The starting design is a 120-residue nanobody that sets all three CDR loops against a largely helical surface of a bacterial dATP/dGTP diphosphohydrolase N-terminal domain-containing protein.

Starting design: QVQLQESGGGLVQAGGSLRLSCAASGSIFFGYFMGWYRQAPGKQRELVAHSNDSGSTKYADSVKGRFTISRDNAKNTVYLQMNSLKPEDTAVYYCNAFVLTRGFRFEDYWGQGTQVTVSS

Target: MNIFYFYDCPVKSAEAQPDKMLVKMPLETAQMLCTAHRELDGDEYADKVGLYKRAYWNHPCTVWARASKGNYEWLYAHFLALGMEYAYRYKREHASITKLGKALEKKPDNIYDYNITLGDMPLTHPIISKWNRTPIAQCMPDQYKNEDPIKAYRDYCIHEKHYAKWEKGRDKPKWWVKVKEELDEAQAIDDYYMSIAEVL

Predicted starting complex, target first:
């Protein structure tokens, strides 16, 4: 259970997913969003619209999903992008999107909202939107955890997701390196920093 | 439901420039890709460039460095700036959008096409 935070952008994070991860990640993301509804608002709405049952409700990524309105909104955008990327690569719709895409657009009523309306300034104001999010949870082995969560998730993917491939129309992300045995650590660090600079 | 309207095609001499525009109208919930394909006579339609709503872009190798795609998400409009045009760029250029509709269906929309002709 993870939110693979490869970029601050939820769409770019979805684009970077390996082909096989797109099979399961829309489901797991939907589970986190459904659990947010059940934990914050109870089961009445969730049962009425057929949301998934609670899954891993105390897991750090699942807690993060419901910690603020901005976190939920980021994750919902990511959920849609994962579904679109799946449809692009696999040429079919992911069941989690078709079943729950509409129902999950509604945010939990009891979700904490750091946003402040300044006169008639919209909720999409960049400064206010950034403050309505908490730091992403790091849900990988401690050896990959980092002050920079983007680095943490990229390193976790590079070193542990041996099945990672991009063979279905999307190019591998620029920060990806295949670690075959022990790829020269200096080269892997170089490639990582070059990939970050290129995306910015 | 969704309609794509292209503009900006025409006749231009080799080395010249054109700017294509494509405006999308209709009930788009999430416009994932917008971009351009082209089809020359007797050839298959090929990708020229596309942009997703994060600003990520992809270009055909034959146009890299000469063509620039840009996107205005507020207007649901994508632009193709074509510089250093060559006779082999002559084709009908089609706007394309891959979207999630308000009904949560994944749909692929195409414009009518605009002719670009590059004379030598």
């Amino acid at each position: 259970m993870n939110i693979f935070y490869f970029y601050d952008c939820p769409v770019k994070s979805a684009e970077a997913q390996p082909d096989k991860m797109l099979v399961k990640m829309p489901l797991e993301t939907a589970q986190m969003l459904c659990t947010a509804h059940r934990e914050l608002d109870g089961d009445e709405y969730a049962d009425k619209v057929g949301l998934y049952k609670r899954a891993y409700w105390n897991h750090p990524c699942t807690v993060w999903a419901r910690a603020s309105k901005g976190n939920y909104e980021w994750l919902y955008a990511h959920f849609l992008a994962l579904g679109m990327e799946y449809a692009y690569r696999y040429k079919r719709e992911h069941a989690s999107i078709t079943k729950l895409g509409k129902a999950l657009e509604k945010k939990p009523d009891n979700i904490y909202d750091y946003n402040i309306t300044l006169g008639d300034m919209p909720l999409t104001h960049p400064i206010i939107s950034k403050w309505n999010r908490t730091p992403i949870a790091q849900c990988m082995p401690d050896q990959y955890k980092n002050e920079d969560p983007i680095k943490a998730y990229r390193d976790y993917c590079i070193h542990e997701k041996h099945y990672a491939k991009w063979e279905k129309g999307r190019d591998k992300p620029k920060w990806w390196v295949k670690v075959k045995e022990e790829l020269d650590e200096a080269q892997a660090i170089d490639d990582y920093y070059m990939s970050i600079a290129e995306v910015l | 439901q969704v309609q794509l309207q292209e503009s900006g095609g025409g006749l231009v001499q080799a080395g010249g420039s054109l700017r294509l525009s494509c405006a999308a109208s209709g009930s788009i919930f999430f416009g994932y890709f917008m971009g351009w394909y082209r089809q020359a006579p007797g050839k298959q339609r090929e990708l020229v460039a596309h942009s997703n709503d994060s600003g990520s872009t992809k270009y055909a190798d034959s146009v890299k460095g000469r063509f620039t795609i840009s996107r205005d998400n507020a207007k649901n409009t994508v632009y193709l700036q074509m510089n250093s045009l060559k006779p082999e760029d002559t084709a009908v250029y089609y706007c394309n959008a891959f979207v999630l509709t308000r009904g949560f269906r994944f749909e692929d929309y195409w414009g009518q096409g605009t002719q670009v002709t590059v004379s030598s």

Structures and outcomes alike are computed, not measured, with each change in binding reflecting how a structure prediction model rates that variant's interface. Numbering is sequential along each chain, not by an antibody scheme.

The binder's Phe30, Tyr32, Phe98, Leu100 and Phe106 gather around target Met84. Nearby, binder Phe29 rests on target Leu80 and Glu105, and binder Phe33 on target Tyr88 and Arg170. Polar links complete the footprint: the binder's Asn52 and Ser56 hydrogen-bond to target Glu15, and its Arg102 pairs with target Glu105.

## Round 1

With p.Tyr32Leu/p.Leu100Val, the modelled interaction gets much weaker. Binder Tyr32 lies against target Ala81, Met84 and Glu85, hydrogen-bonding to the last. Leucine cannot make that bond, and valine shortens position 100's reach toward target Met84. Either could matter, as the model cannot place this variant reliably.

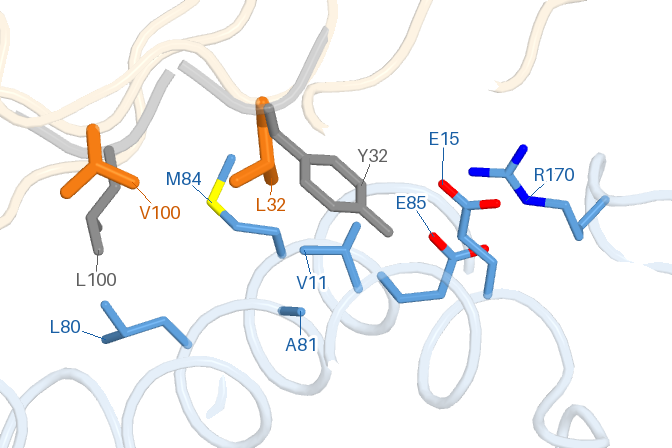
The p.Tyr32Leu/p.Leu100Val variant is laid onto the earlier pose, with old side chains gray, new ones orange, and target residues, including Met84 and Glu85, blue. Dashes in these pictures mark polar contacts in a single prediction; the text follows the consensus of the predictions, so the two can differ.

## Round 2

The single replacement p.Leu100Phe underperforms badly in silico. Leucine here touches target Met84, whereas phenylalanine yields no dependable pose. Both are hydrophobic, so the ring's size or shape is the likelier problem.

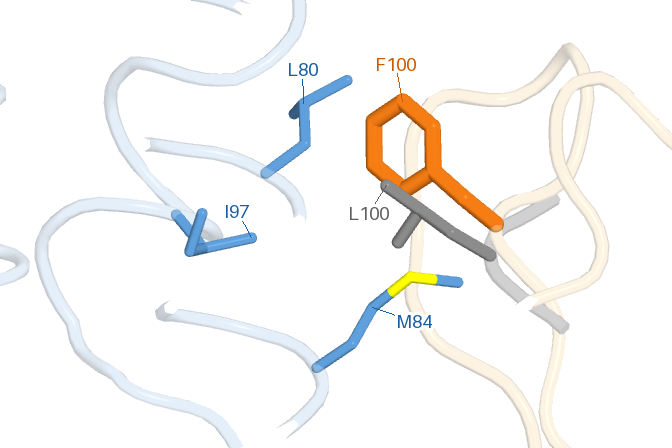
Target Leu80, Met84 and Ile97 appear beside p.Leu100Phe.

## Round 3

The predicted effect of p.Phe30Tyr/p.Phe33His/p.Asp53Ser is strongly negative. Two packing rings become more polar, while binder Asp53, which only grazes target Val11, loses its charge. The resulting placement is uncertain, and no single replacement can be blamed.

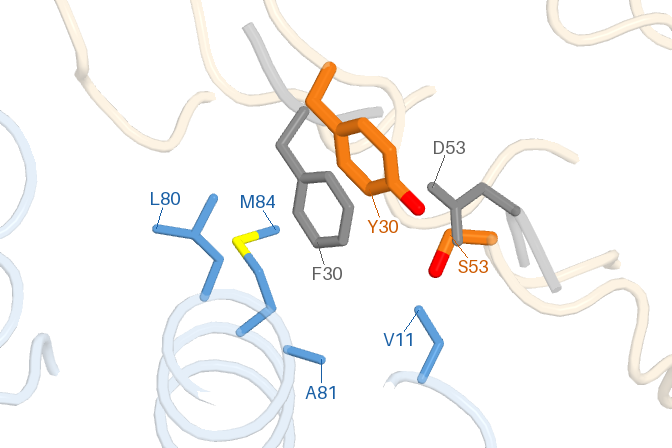
Here p.Phe30Tyr/p.Asp53Ser is overlaid on the earlier pose, near target Val11, Leu80 and Met84.

## Round 4

A binder carrying p.Phe30Tyr/p.Phe98Ala is far less likely to bind, by the model. Binder Phe98 covers target Met84, Ala87 and Tyr88. Alanine's methyl group probably leaves much of that hydrophobic patch bare, though no trustworthy pose confirms it.

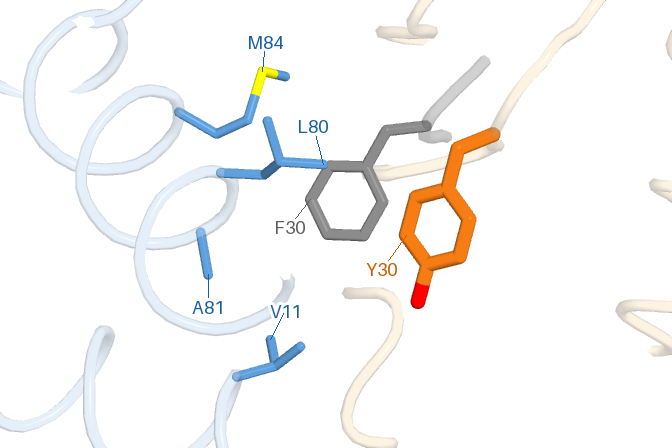
Superimposed on the earlier pose, p.Phe30Tyr appears with target Leu80, Ala81 and Met84.

## Round 5

The variant p.Phe29Ser/p.Phe30Tyr/p.Asp53Ser is expected to be a much weaker binder. Neither new serine holds a contact, so position 29 gives up target Leu80 and Glu105. Binder Tyr30 retains only target Leu80, and binder Tyr32 stops packing against target Glu85. This uncompensated thinning plausibly explains the drop.

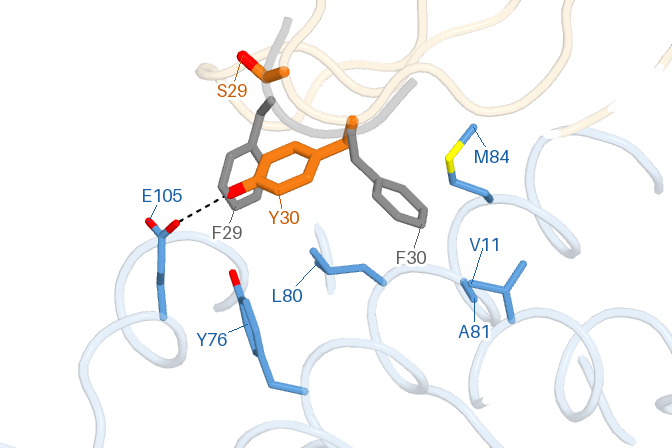
The close-up shows p.Phe29Ser/p.Phe30Tyr with target Leu80, Met84 and Glu105.

## Round 6

For p.Tyr32Ile/p.Arg102Ile, the predicted effect is sharply negative. Isoleucine can supply neither the tyrosine's hydrogen bond to target Glu85 nor the arginine's salt bridge to target Glu105. Those losses may be why no convincing pose emerges.

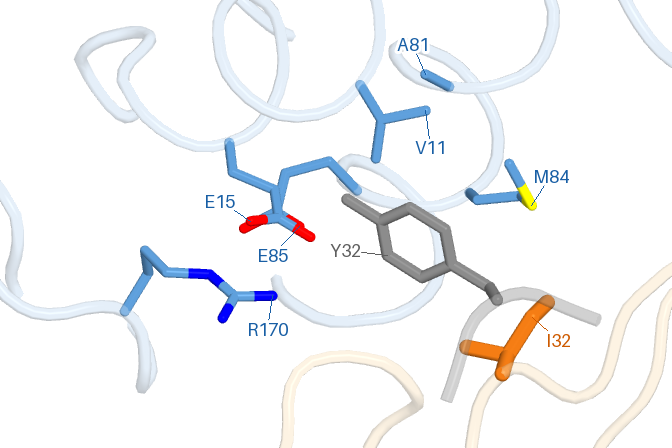
Target Ala81, Met84 and Glu85 are drawn around p.Tyr32Ile.

## Round 7

The modelled interaction gets weaker with p.Phe30Asp/p.Tyr32Leu. The binder sits differently: both positions leave target Ala81 and Met84, with Asp30 now against target Cys9 and Leu32 against target Val11. A carboxylate is costly to bury on a hydrophobic patch, which may encourage the move.

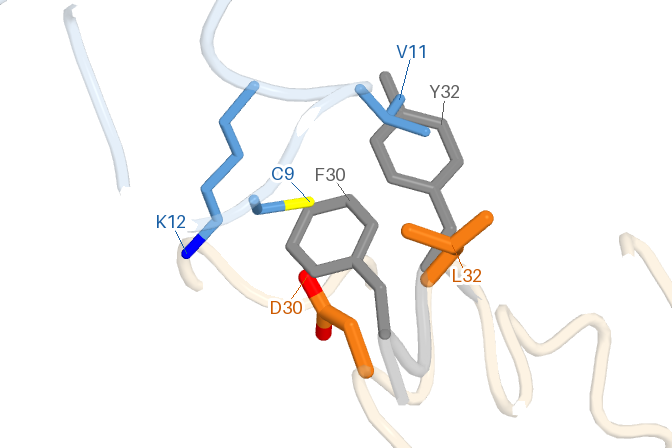
With the old binder laid onto the new pose, p.Phe30Asp/p.Tyr32Leu appears beside target Cys9, Val11 and Lys12.

## Round 8

In silico, p.Asn52Arg/p.Phe104Val greatly underperforms the starting design, which is still the working design. Arginine is much longer than the asparagine bonded to target Glu15, and valine offers less surface to target Gly101 and Lys102. Without a reliable pose, both explanations remain conjecture.

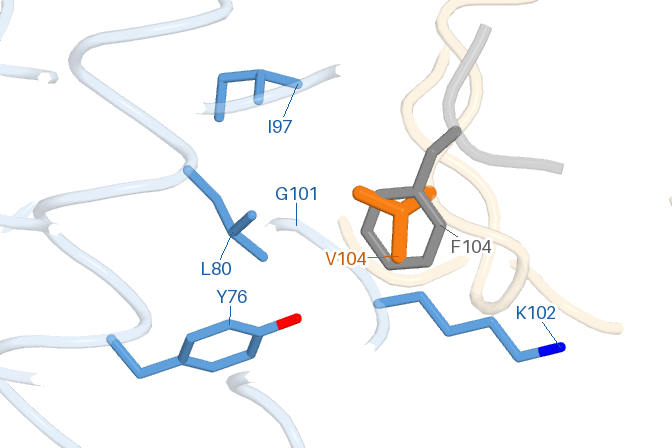
The view shows p.Phe104Val with target Leu80, Gly101 and Lys102.

## Round 9

The predicted effect of p.Phe30Tyr/p.Tyr32Phe is positive, and both replacements enter the working design. Binder Tyr30 keeps target Leu80 and Ala81 but loses Met84. Binder Phe32 gives up the bond to target Glu85 and only brushes Met84, which binder Phe33 now reaches. These changes, mostly losses, do not readily explain the gain.

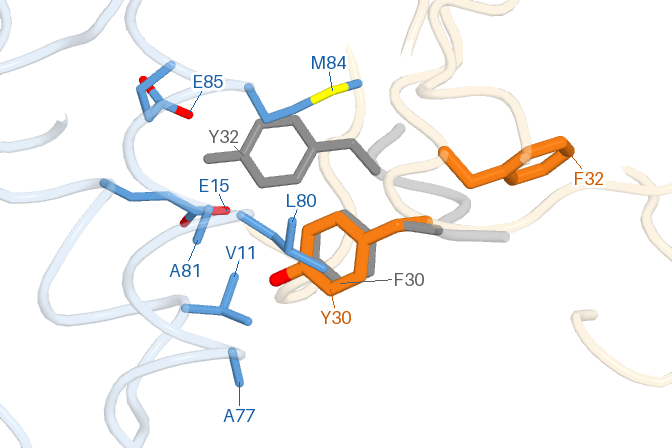
Target Leu80, Ala81, Met84 and Glu85 accompany p.Phe30Tyr/p.Tyr32Phe.

## Round 10

Adding p.Asp53Ser makes the working design far less likely to bind, by the model. Binder Asp53 has no lasting target contact here, yet serine leaves the pose unresolved. Contacts offer no explanation, though an effect on loop shape is possible.

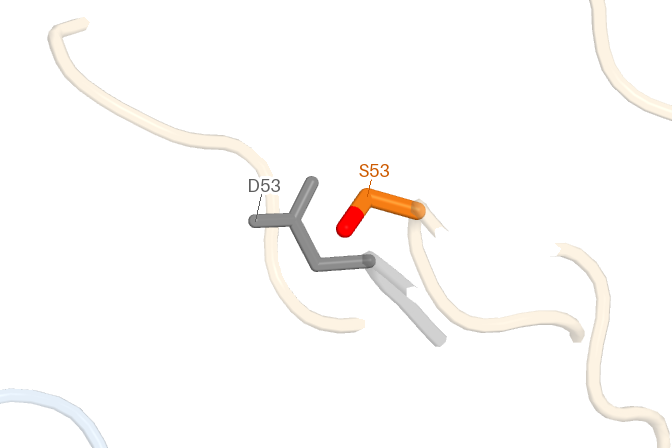
Overlaid on the earlier pose, p.Asp53Ser has no target residue close enough to draw.

## Round 11

With p.Phe29Val/p.Ser54Arg/p.Phe98Trp, the nanobody is expected to be a far weaker binder. Its small Ser54 fits against target Val11 and Lys12 and bonds to Glu15. Arginine there, or tryptophan at 98, could crowd the interface, while valine removes a packing ring. No firm pose distinguishes these possibilities.

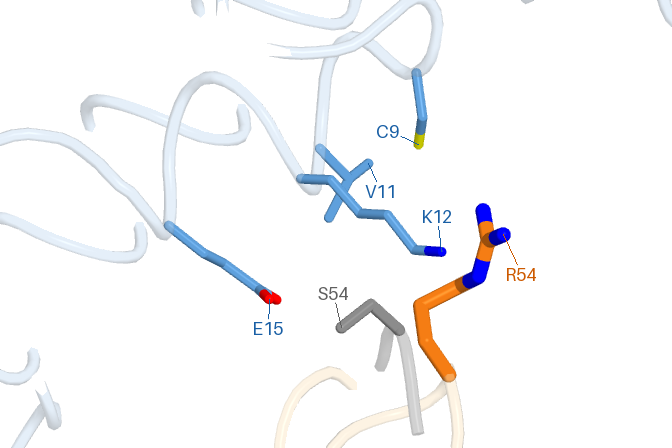
On the earlier pose, p.Ser54Arg is shown near target Val11, Lys12 and Glu15.

## Round 12

The reversion p.Phe32Tyr outperforms the working design in silico and is kept. Tyrosine regains target Ala81, Met84 and the Glu85 hydrogen bond, while binder Leu100 reaches target Ile97. That apparently outweighs losses elsewhere, including binder Arg102's salt bridge.

Only p.Phe30Tyr now separates the working design from the start. It is therefore favorable alone, which points to p.Phe98Ala as the problem in round 4.

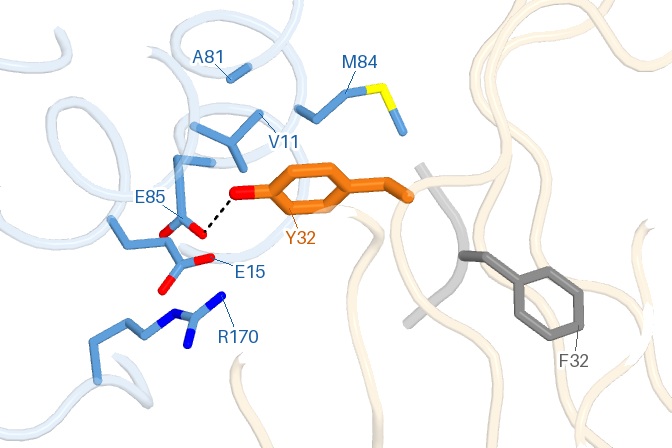
Target Ala81, Met84 and Glu85 are shown with p.Phe32Tyr.

## Round 13

The modelled interaction gets far weaker under p.Phe104Gly/p.Phe106Val. Binder Phe104 rests on target Gly101 and Lys102, and binder Phe106 spans target Gly83, Met84, Ala87, Glu93 and Ile97. Helical glycines leave shallow hollows that rings can fill. Smaller residues probably cannot, although this variant's placement is unsure.

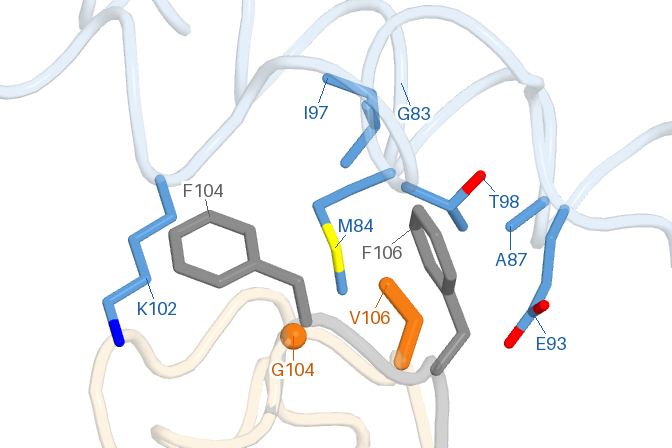
Laid onto the earlier pose, p.Phe104Gly/p.Phe106Val appears with target Gly83, Ile97 and Lys102.

## Round 14

With p.Asp53Ser/p.Gly103Ser, the nanobody is more likely to bind, by the model, and both replacements are carried forward. Binder position 53 still only grazes target Val11, and 103 still holds no contact, so contacts leave the gain unexplained. Given round 10, Ser53's effect seems to depend on the surrounding sequence.

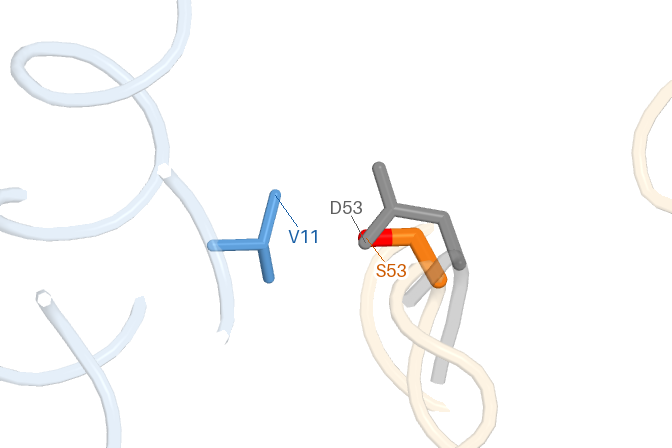
Target Val11 is drawn beside p.Asp53Ser.

## Round 15

The pair p.Phe33His/p.Asn52Gly underperforms heavily in silico. Histidine puts a smaller, more polar ring where phenylalanine meets target Tyr88 and Arg170, and glycine deletes the side chain bonded to target Glu15. Either may contribute, and the model settles on no clear arrangement.

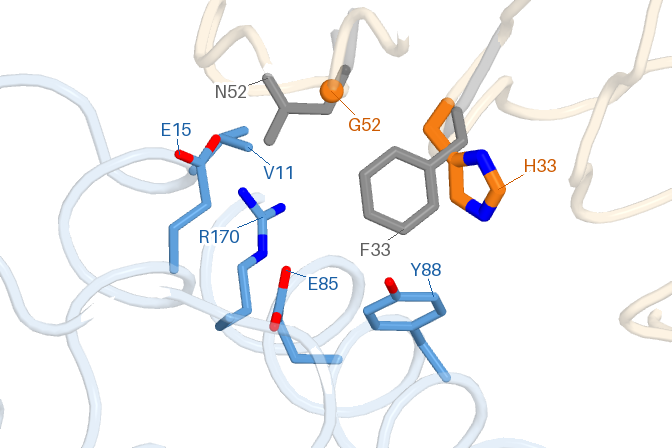
An overlay on the earlier pose shows p.Phe33His/p.Asn52Gly with target Glu15, Tyr88 and Arg170.

## Round 16

The predicted effect of p.Phe29Ser/p.Phe33His is negative. Binder Ser29 disengages, and His33 trades target Arg170 for Met84 while keeping Tyr88. Binder Tyr30 gains a hydrogen bond to target Glu105, and binder His50 meets target Tyr88. These gains seem insufficient, since the binder's Tyr30 and Tyr32 both lose target Met84.

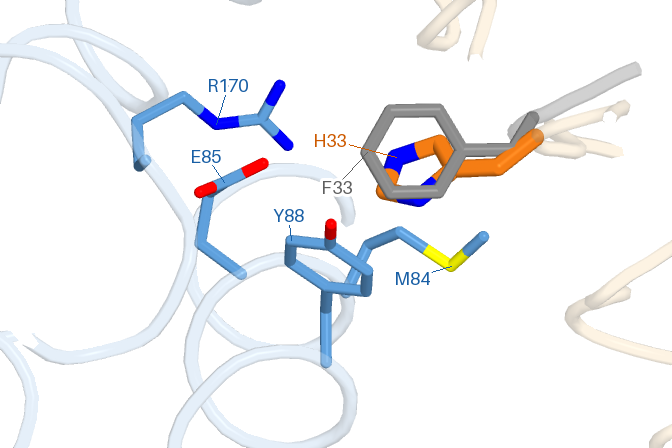
The close-up shows p.Phe33His among target Met84, Tyr88 and Arg170.

## Round 17

The variant p.Ile28Leu/p.Phe33His/p.Asn52Gly is expected to be a much weaker binder. It repeats round 15 with a conservative change at binder Ile28, which has no stable target contact. That seems to offer no compensation, and the pose again stays uncertain.

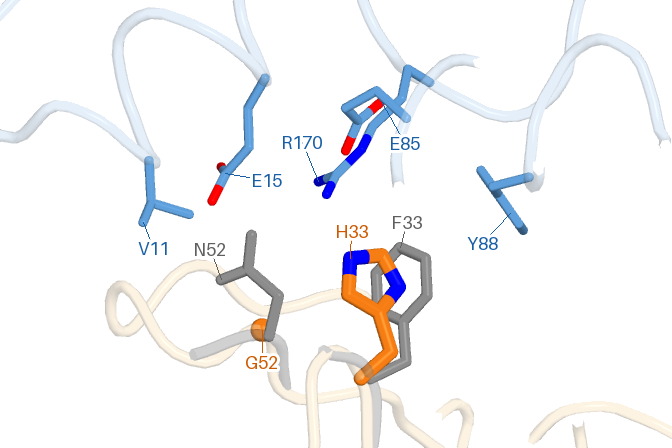
Target Glu15, Tyr88 and Arg170 appear with p.Phe33His/p.Asn52Gly, superimposed on the earlier pose.

## Round 18

With p.Phe29Ser/p.Phe33His/p.Asn52Gly, the modelled interaction gets stronger, and all three are kept. The pose shifts, and round 16's contact exchanges recur. In addition, binder Gly52 only skims target Glu15 and Arg170, while binder His50 hydrogen-bonds to that arginine.

Omitting either p.Phe29Ser (round 15) or p.Asn52Gly (round 16) turns this gain into a loss. Trimming both side chains may let the binder settle into its new position.

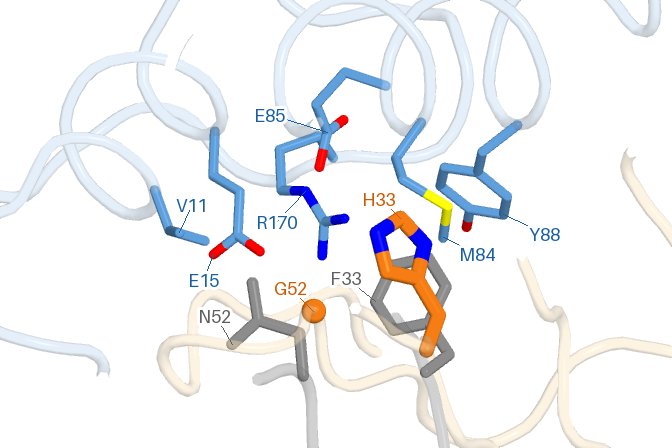
Here p.Phe33His/p.Asn52Gly is drawn with target Glu15, Met84, Tyr88 and Arg170.

## What the predictions favor

The best design comes from round 18. It carries p.Phe29Ser/p.Phe30Tyr/p.Phe33His/p.Asn52Gly/p.Asp53Ser/p.Gly103Ser, has a confidently modelled interface, and is expected to be a far stronger binder than the start.

Final design: QVQLQESGGGLVQAGGSLRLSCAASGSISYGYHMGWYRQAPGKQRELVAHSGSSGSTKYADSVKGRFTISRDNAKNTVYLQMNSLKPEDTAVYYCNAFVLTRSFRFEDYWGQGTQVTVSS

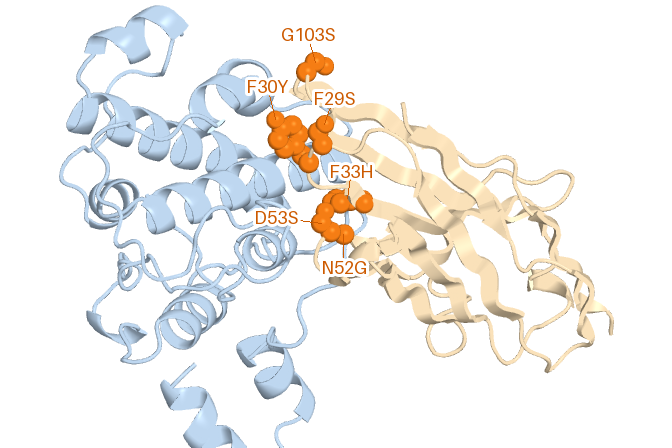
The final complex shows the target in pale blue, the binder in pale orange, and side chains differing from the start as orange spheres.

The predictions favor broad hydrophobic cover over the target's Leu80, Met84, Ala87, Tyr88 and Ile97. The binder supplies it through Phe98, Phe104 and Phe106, with leucine preferred to phenylalanine at 100. Rings with polar groups suit the margins: binder Tyr30 bonds to target Glu105, and binder His33 and His50 meet target Tyr88. Tyrosine also beats phenylalanine at binder position 32 where compared, although it is not among the final pose's main contacts.

The target's charged residues call for polar partners. Binder serines 53, 54 and 56 bond to target Glu15 through backbone or side chain, while binder Lys58 and Arg105 form salt bridges with target Asp171 and Glu93, respectively.

The predictions disfavor variants that shrink the CDR3 phenylalanines, make binder position 32 aliphatic, or put aspartate at 30 or arginine at 52 or 54, though these changes come bundled with others. The binder's Ser29, His33 and Gly52 are favored as a set, so avoid adopting them piecemeal.